# Reading the interface of a minibinder against ribonuclease H

The starting design is a 93-residue minibinder that lays two helices and their connecting loop against a bacterial ribonuclease H. All structures and binding effects described here are computed, not measured.

Target sequence: MKLQNPPENRHDTVLPLPLEVKANAWAVDAGCSGNPGAMEYQGVDLATGEHLFHFGPVLGTNNIGEFLAIVHALALMEKQGIRDKVIYSDSYNAILWVNKKKCKTTLVYNEKTAELHKVIARAEQWLRTHIVTTPIIKWETKQWGEIPADFGRK

Starting design: QPYEDLTPEERAIYAEFERRFQAVLDEFLDQVLEVYKKYPFDLLDDKEGPEEGLRRQKRNSRKYNKIEMRLDRDYNRRIDALEEEEREALRRQ

Here is the predicted structure of the unmutated complex.
């Protein structure tokens, strides 16, 4: 149950990419200690190894973190004028939720989760008010190994 | 030791400490929630221009991270203490 503080160690690692993987891409991933528990997410640039963002920990679930990771990457790309990259996520559910513009979480609504639910609502609104042309591609862990944004948890 | 080999007394000890571990996590998450409310750092506020939003996110995440790192160290210390107490309780069985 111990929390990890992964950014410094992970961001020094440059991983080779499988031939099928587009290098002009960002990868995103989430971690959560518990369900619900200490949720966090991050993103890395596959071409450069650059750490792009980290969010959390905050009370949440892994599926919420995976969803928010994708939307954060989309919002960051939009704010920076980036239009020519793709996003990799290893979460089928999160990709589906982004495509449907709805985070289908079962996380109970209460005073401890209310703030996260506000962030979810803003993410859903962001998806409704922006035209998303960025490809969001499923990372194939069985063929390619752990997604480079992985938190390294066992 | 495989879960199936546990005595009823050992199962009760694991169950009690699981509740206590959860309580420590819940307190930590309550603390970080208050920090997030003070320094919100998502990028999803459409009322902000792109530059203003990026500046706020960067500024607020740095403030949040500084406090969260201190809270995280305290949480881990409390977890370590509980783990040792759990081991001692099991040893007495």
């Amino acid at each position: 149950m111990k929390l990890q503080n992964p950014p410094e160690n992970r961001h020094d690692t440059v991983l080779p990419l499988p031939l099928e993987v587009k290098a002009n891409a960002w990868a995103v991933d989430a971690g959560c200690s518990g369900n619900p528990g200490a949720m966090e997410y991050q993103g890395v640039d596959l071409a450069t190894g650059e750490h792009l963002f980290h969010f959390g920990p905050v009370l949440g679930t892994n599926n919420i973190g995976e969803f928010l990771a994708i939307v954060h990457a989309l919002a960051l790309m939009e704010k920076q004028g980036i239009r020519d990259k793709v996003i990799y996520s290893d979460s089928y559910n999160a990709i589906l939720w982004v495509n449907k513009k709805k985070c289908k979480t079962t996380l109970v609504y209460n005073e401890k989760t209310a703030e996260l639910h506000k962030v979810i609502a803003r993410a859903e609104q962001w998806l409704r008010t922006h035209i998303v042309t960025t490809p969001i591609i499923k990372w194939e862990t069985k063929q390619w190994g752990e997604i480079p944004a992985d938190f390294g948890r066992k | 030791q495989p879960y199936e080999d546990l005595t009823p007394e050992e199962r009760a000890i694991y169950a009690e400490f699981e509740r206590r571990f959860q309580a420590v996590l819940d307190e930590f998450l309550d603390q970080v929630l208050e920090v997030y409310k003070k320094y919100p750092f998502d990028l999803l506020d459409d009322k902000e221009g792109p530059e203003e939003g990026l500046r706020r996110q960067k500024r607020n995440s740095r403030k949040y991270n500084k406090i969260e790192m201190r809270l995280d160290r305290d949480y881990n210390r409390r977890i370590d203490a509980l783990e040792e107490e759990e081991r001692e309780a099991l040893r007495r069985q």

Binder helix 1 rests on the target around P57 to L59 and reaches the helix carrying target E115 and V119. The binder's loop meets the helices bearing target H72, K79 and R122, and binder helix 2 runs from target K79 to the target's N-terminus. Each mutant is made from, and compared with, the current lead, meaning the best design so far.

## The flanking helices and the loop

For the Y75V mutant, the interface is predicted to bind about as well as before. Binder Y75, in helix 2, hydrogen-bonds to the backbone of target M1 and leans on target L3. Valine keeps neither contact, and binder N76 also lets go of target K2. These contacts apparently contribute little, and the starting design remains the current lead.

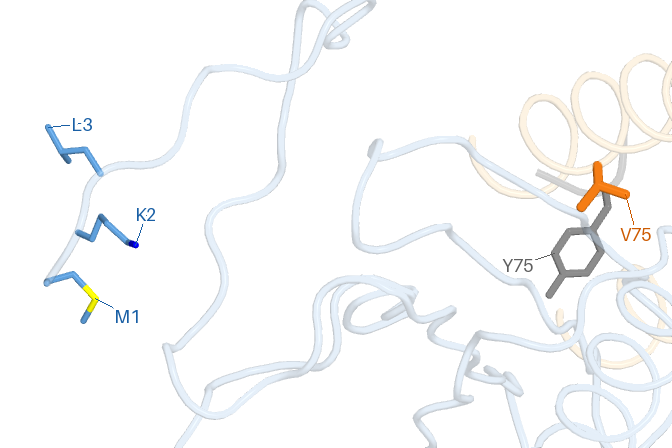
Y75V beside target M1, K2 and L3, with the old side chain in gray, the new one in orange and target residues in blue. In every panel, a dashed line is a polar contact in that particular model; some don't hold up in repeat predictions, and the text doesn't count them.

With D42N, binding is expected to decrease sharply. In the binder's loop, D42 forms a salt bridge with target R122. Asparagine is nearly the same size but neutral, which suggests that the charge matters. The mutant cannot be placed reliably on the target, so its contacts are unknown, and aspartate stays.

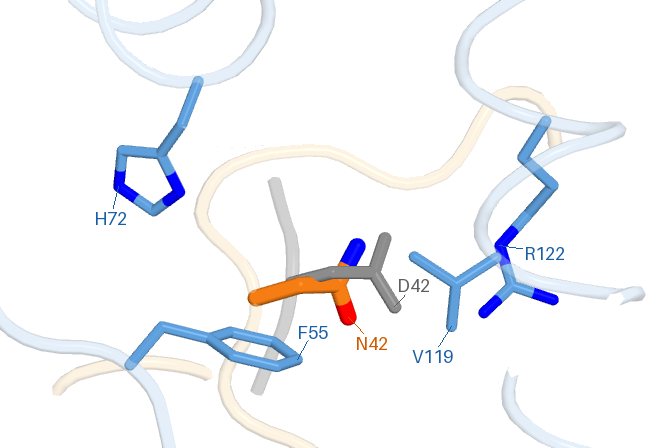
D42N laid onto the earlier design's pose, with target F55, H72, V119 and R122.

As for L25I, predicted binding suffers. Binder L25, in helix 1, has no lasting contact with the target, and the mutant's placement is uncertain, so contacts don't explain the loss. A beta-branched side chain may suit the binder's own helix less well. Leucine is kept.

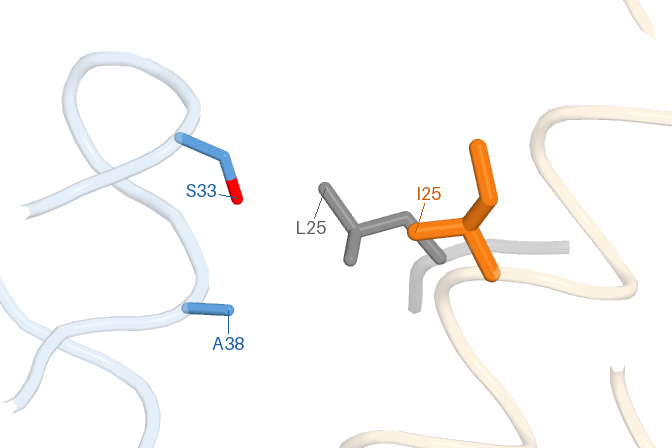
L25I with target S33 and A38.

Relative to the current lead, L44F makes a far better predicted binder. L44, in the binder's loop, lies against target R122, A123 and W126. Phenylalanine keeps the first two and trades the tryptophan for target L68, V71, H72 and V119. The larger ring probably fills the mostly nonpolar space between two target helices, where leucine reaches only one side. This mutant becomes the current lead.

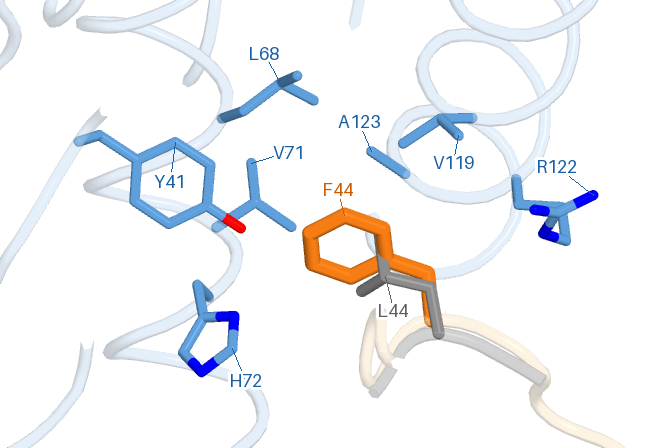
L44F among target L68, V71, H72, V119, R122 and A123.

## Where the loop meets helix 2

The P50E mutant is predicted to lose a great deal of affinity. Binder P50, early in helix 2, sits against target K79. Glutamate could in principle pair with that lysine, but it finds no stable partner on the target, and the mutation is dropped.

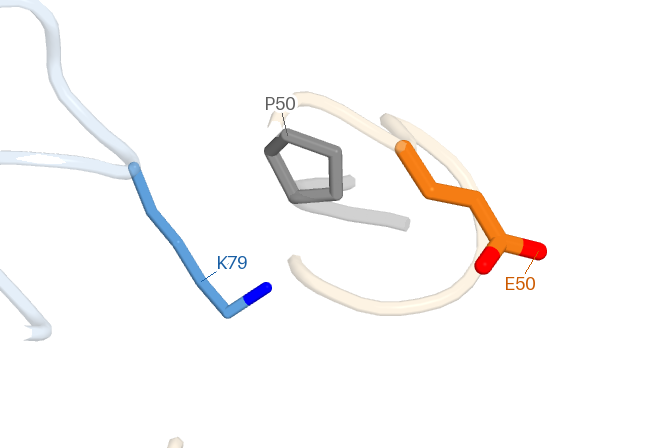
P50E with target K79.

With the current lead as the baseline, P50Q greatly lowers computed affinity. Glutamine also fails to engage the target, and the binder shifts: its L43 leaves target L76 and K79, and its F44 leaves target H72. Since a neutral replacement fares badly too, charge alone is unlikely to explain the glutamate result.

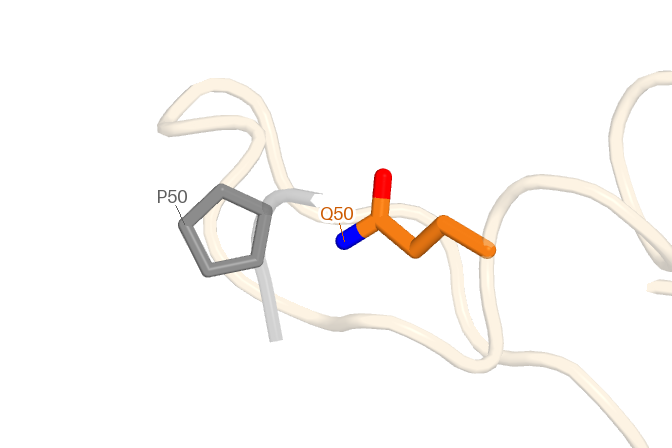
P50Q with the old binder laid onto the new pose and no target residue close enough to draw.

For the L43Y mutant, the modelled interface binds far worse. L43, in the binder's loop, nestles among target H72, A75, L76 and K79. Tyrosine still touches the histidine and leucine, and its backbone hydrogen-bonds to the lysine, but packing against target A75 and K79 is lost. So is a hydrogen bond from binder D46 to target T129. The ring may be too bulky for this spot, and leucine stays.

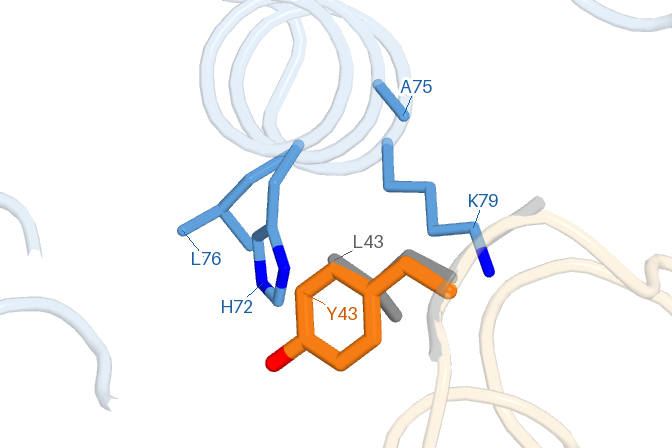
L43Y with target H72, A75, L76 and K79.

Once P50V is in place, binding is expected to fall steeply. Valine gives up target K79 and only grazes target F55 as the binder moves. Helix 1 gains contacts with target A38 and P57 but loses others with target V58, E115 and F55. Charged, polar and nonpolar replacements all fare badly, so the retained proline probably helps through its rigid backbone, which could position the neighboring loop.

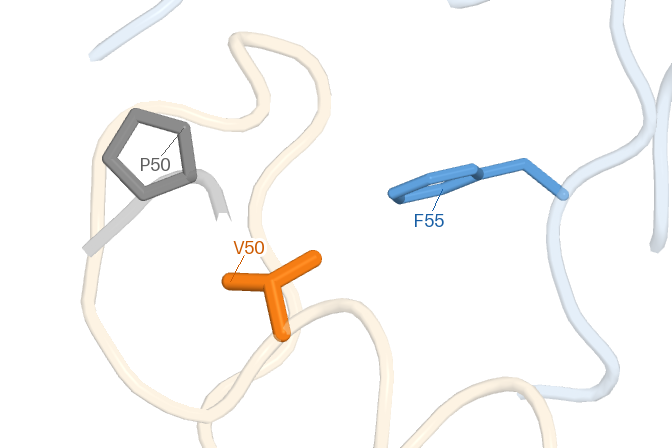
P50V with target F55, the old binder laid onto the new pose.

In the case of D42H, predicted binding suffers badly. In the current lead, binder D42 touches target V119 as well as pairing with target R122. The histidine mutant has no dependable bound arrangement to inspect. Like asparagine, histidine removes the negative charge, which again points to the salt bridge.

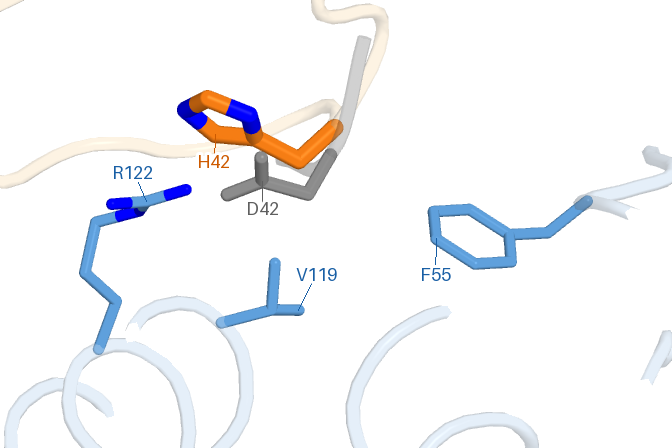
D42H laid onto the earlier design's pose, with target F55, V119 and R122.

## The face of helix 2

Compared with the current lead, Y64N makes a poorer predicted binder. Binder Y64 covers target G56 and hydrogen-bonds to the backbone of target P57. Asparagine does neither, presumably because it is too short. Binder L25 picks up target M1, and binder Y36 gains packing and a hydrogen bond at target G56, but these evidently don't compensate. Tyrosine is kept.

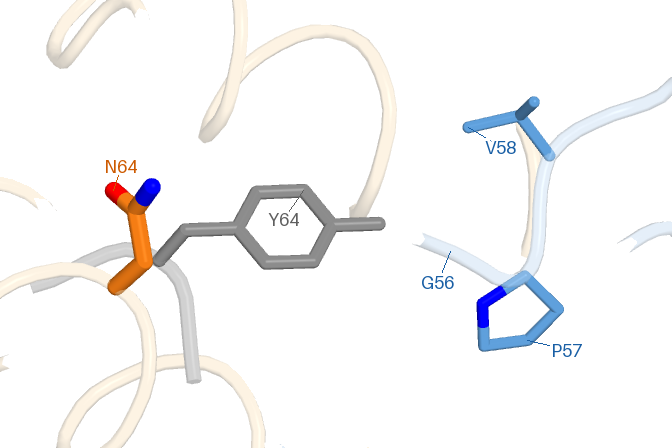
Y64N with target G56, P57 and V58.

The L54Q mutant is expected to lose much of its affinity. Binder L54 rests against target K79, and glutamine keeps that contact while adding a hydrogen bond to the lysine's backbone. The contacts alone therefore don't explain the drop. Perhaps the new bond fails to repay the cost of taking an amide out of water.

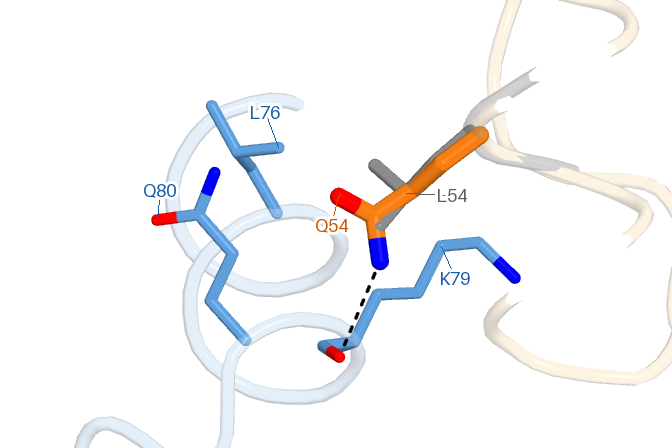
L54Q with target L76, K79 and Q80.

Against the same baseline, L54Y strongly lowers predicted affinity. Tyrosine touches target L76 as well as K79, but binder P50 loses its hold on that lysine. Both replacements at position 54 add a contact and still fare much worse, which suggests a need for a compact, nonpolar side chain. Leucine stays.

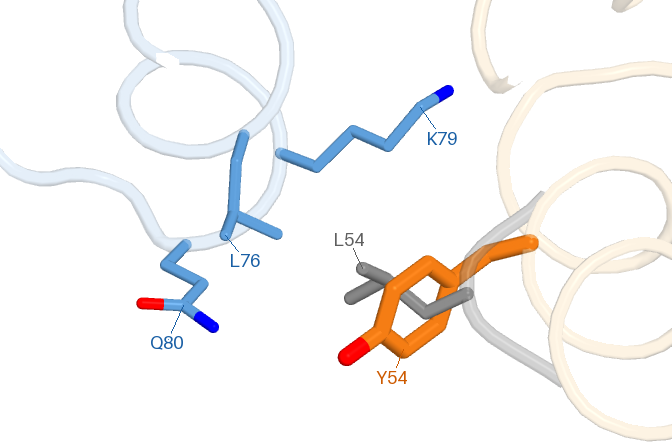
L54Y with target L76, K79 and Q80.

## The polar edge of the loop

For the D46S mutant, the interface is predicted to bind worse. Binder D46 hydrogen-bonds to target T129, whereas the shorter, uncharged serine makes no persistent contact with the target. Either reach or charge could account for the loss.

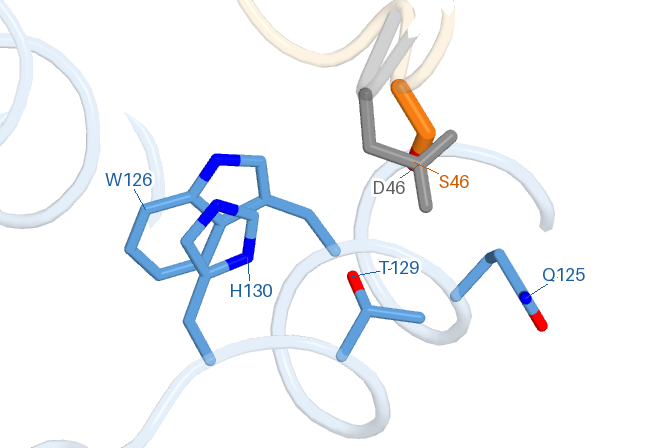
D46S with target Q125, W126, T129 and H130.

With D46N, binding is likewise expected to decrease. Asparagine preserves the hydrogen bond to target T129, so that bond is not sufficient. Both replacements remove a negative charge, making that the likelier cause, and neither is carried forward.

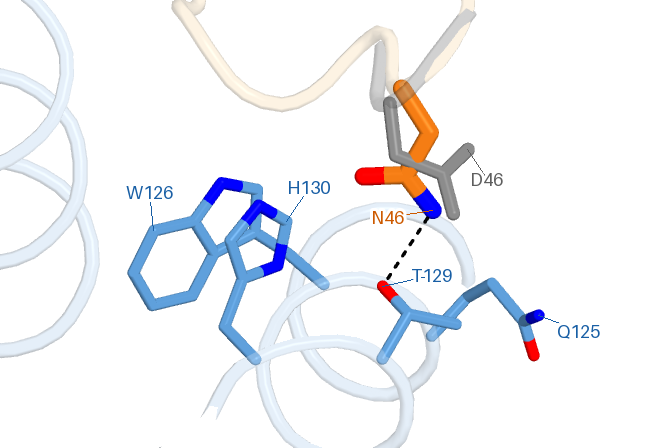
D46N with target Q125, W126, T129 and H130.

## Along the length of helix 2

As for D72R, predicted binding improves. Binder D72 only brushes target L3. Arginine stretches along target L3, Q4 and N5, hydrogen-bonds to the backbone of target Q4 and forms a salt bridge with target E40. Its length and positive charge both seem to suit a site with an acidic partner in reach. Elsewhere, binder I79 and D80 settle against target K2, and binder L33 against target K112. The mutation joins L44F in the current lead.

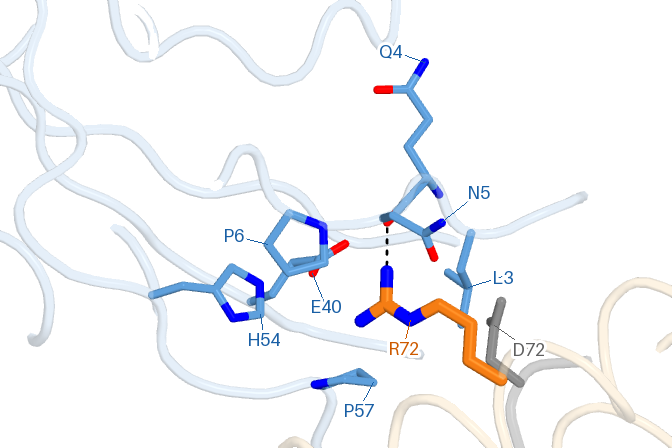
D72R with target L3, Q4, N5, P6, E40 and H54.

Relative to that lead, Q57Y makes a better predicted binder. Binder Q57 hardly reaches target H72, while tyrosine hydrogen-bonds to it and lies against both it and target L76. A ring tipped with a hydroxyl plausibly suits this partly polar, partly greasy patch. Binder L29 and V32 gain contact with target P57, and binder F41 with target H72, while binder L33, K37 and D42 lose contact with target K112, E115 and V119, respectively. The mutation is kept.

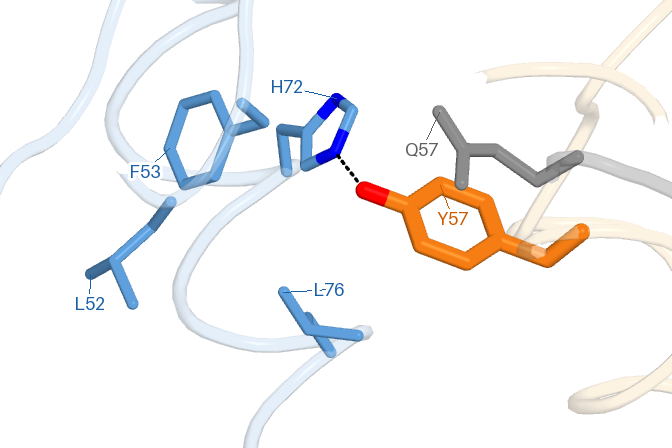
Q57Y with target L52, F53, H72 and L76.

## The interface as a whole

The best design overall carries L44F, Q57Y and D72R. It is predicted to bind far better than the start, and its interface is modelled with confidence.

Final design: QPYEDLTPEERAIYAEFERRFQAVLDEFLDQVLEVYKKYPFDLFDDKEGPEEGLRRYKRNSRKYNKIEMRLRRDYNRRIDALEEEEREALRRQ

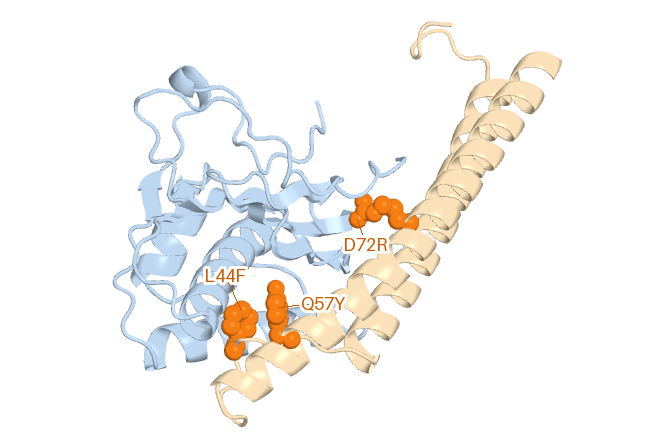
The final complex, with the target in pale blue, the binder in pale orange and the side chains that differ from the start as orange spheres.

The predictions favor a binder loop that fits closely against the target's helices, with phenylalanine at 44 and the smaller leucine at 43. They also favor aspartate at both 42 and 46. In the final design, the former pairs with target R122, while the latter pairs with target K79 and hydrogen-bonds to target H130.

On binder helix 2, they favor proline at 50, probably for shape, leucine at 54, tyrosines at 57 and 64, and arginine at 72 to reach target E40. Position 75 tolerates valine. Binder helix 1 supplies nonpolar packing through F28, L29, V32, L33 and Y36, though no mutant tests those positions.

The changes to avoid, going by these predictions, are neutralizing either loop aspartate, replacing the proline, putting tyrosine at 43 or 54 or glutamine at 54, shortening 64 to asparagine, and swapping leucine for isoleucine at 25.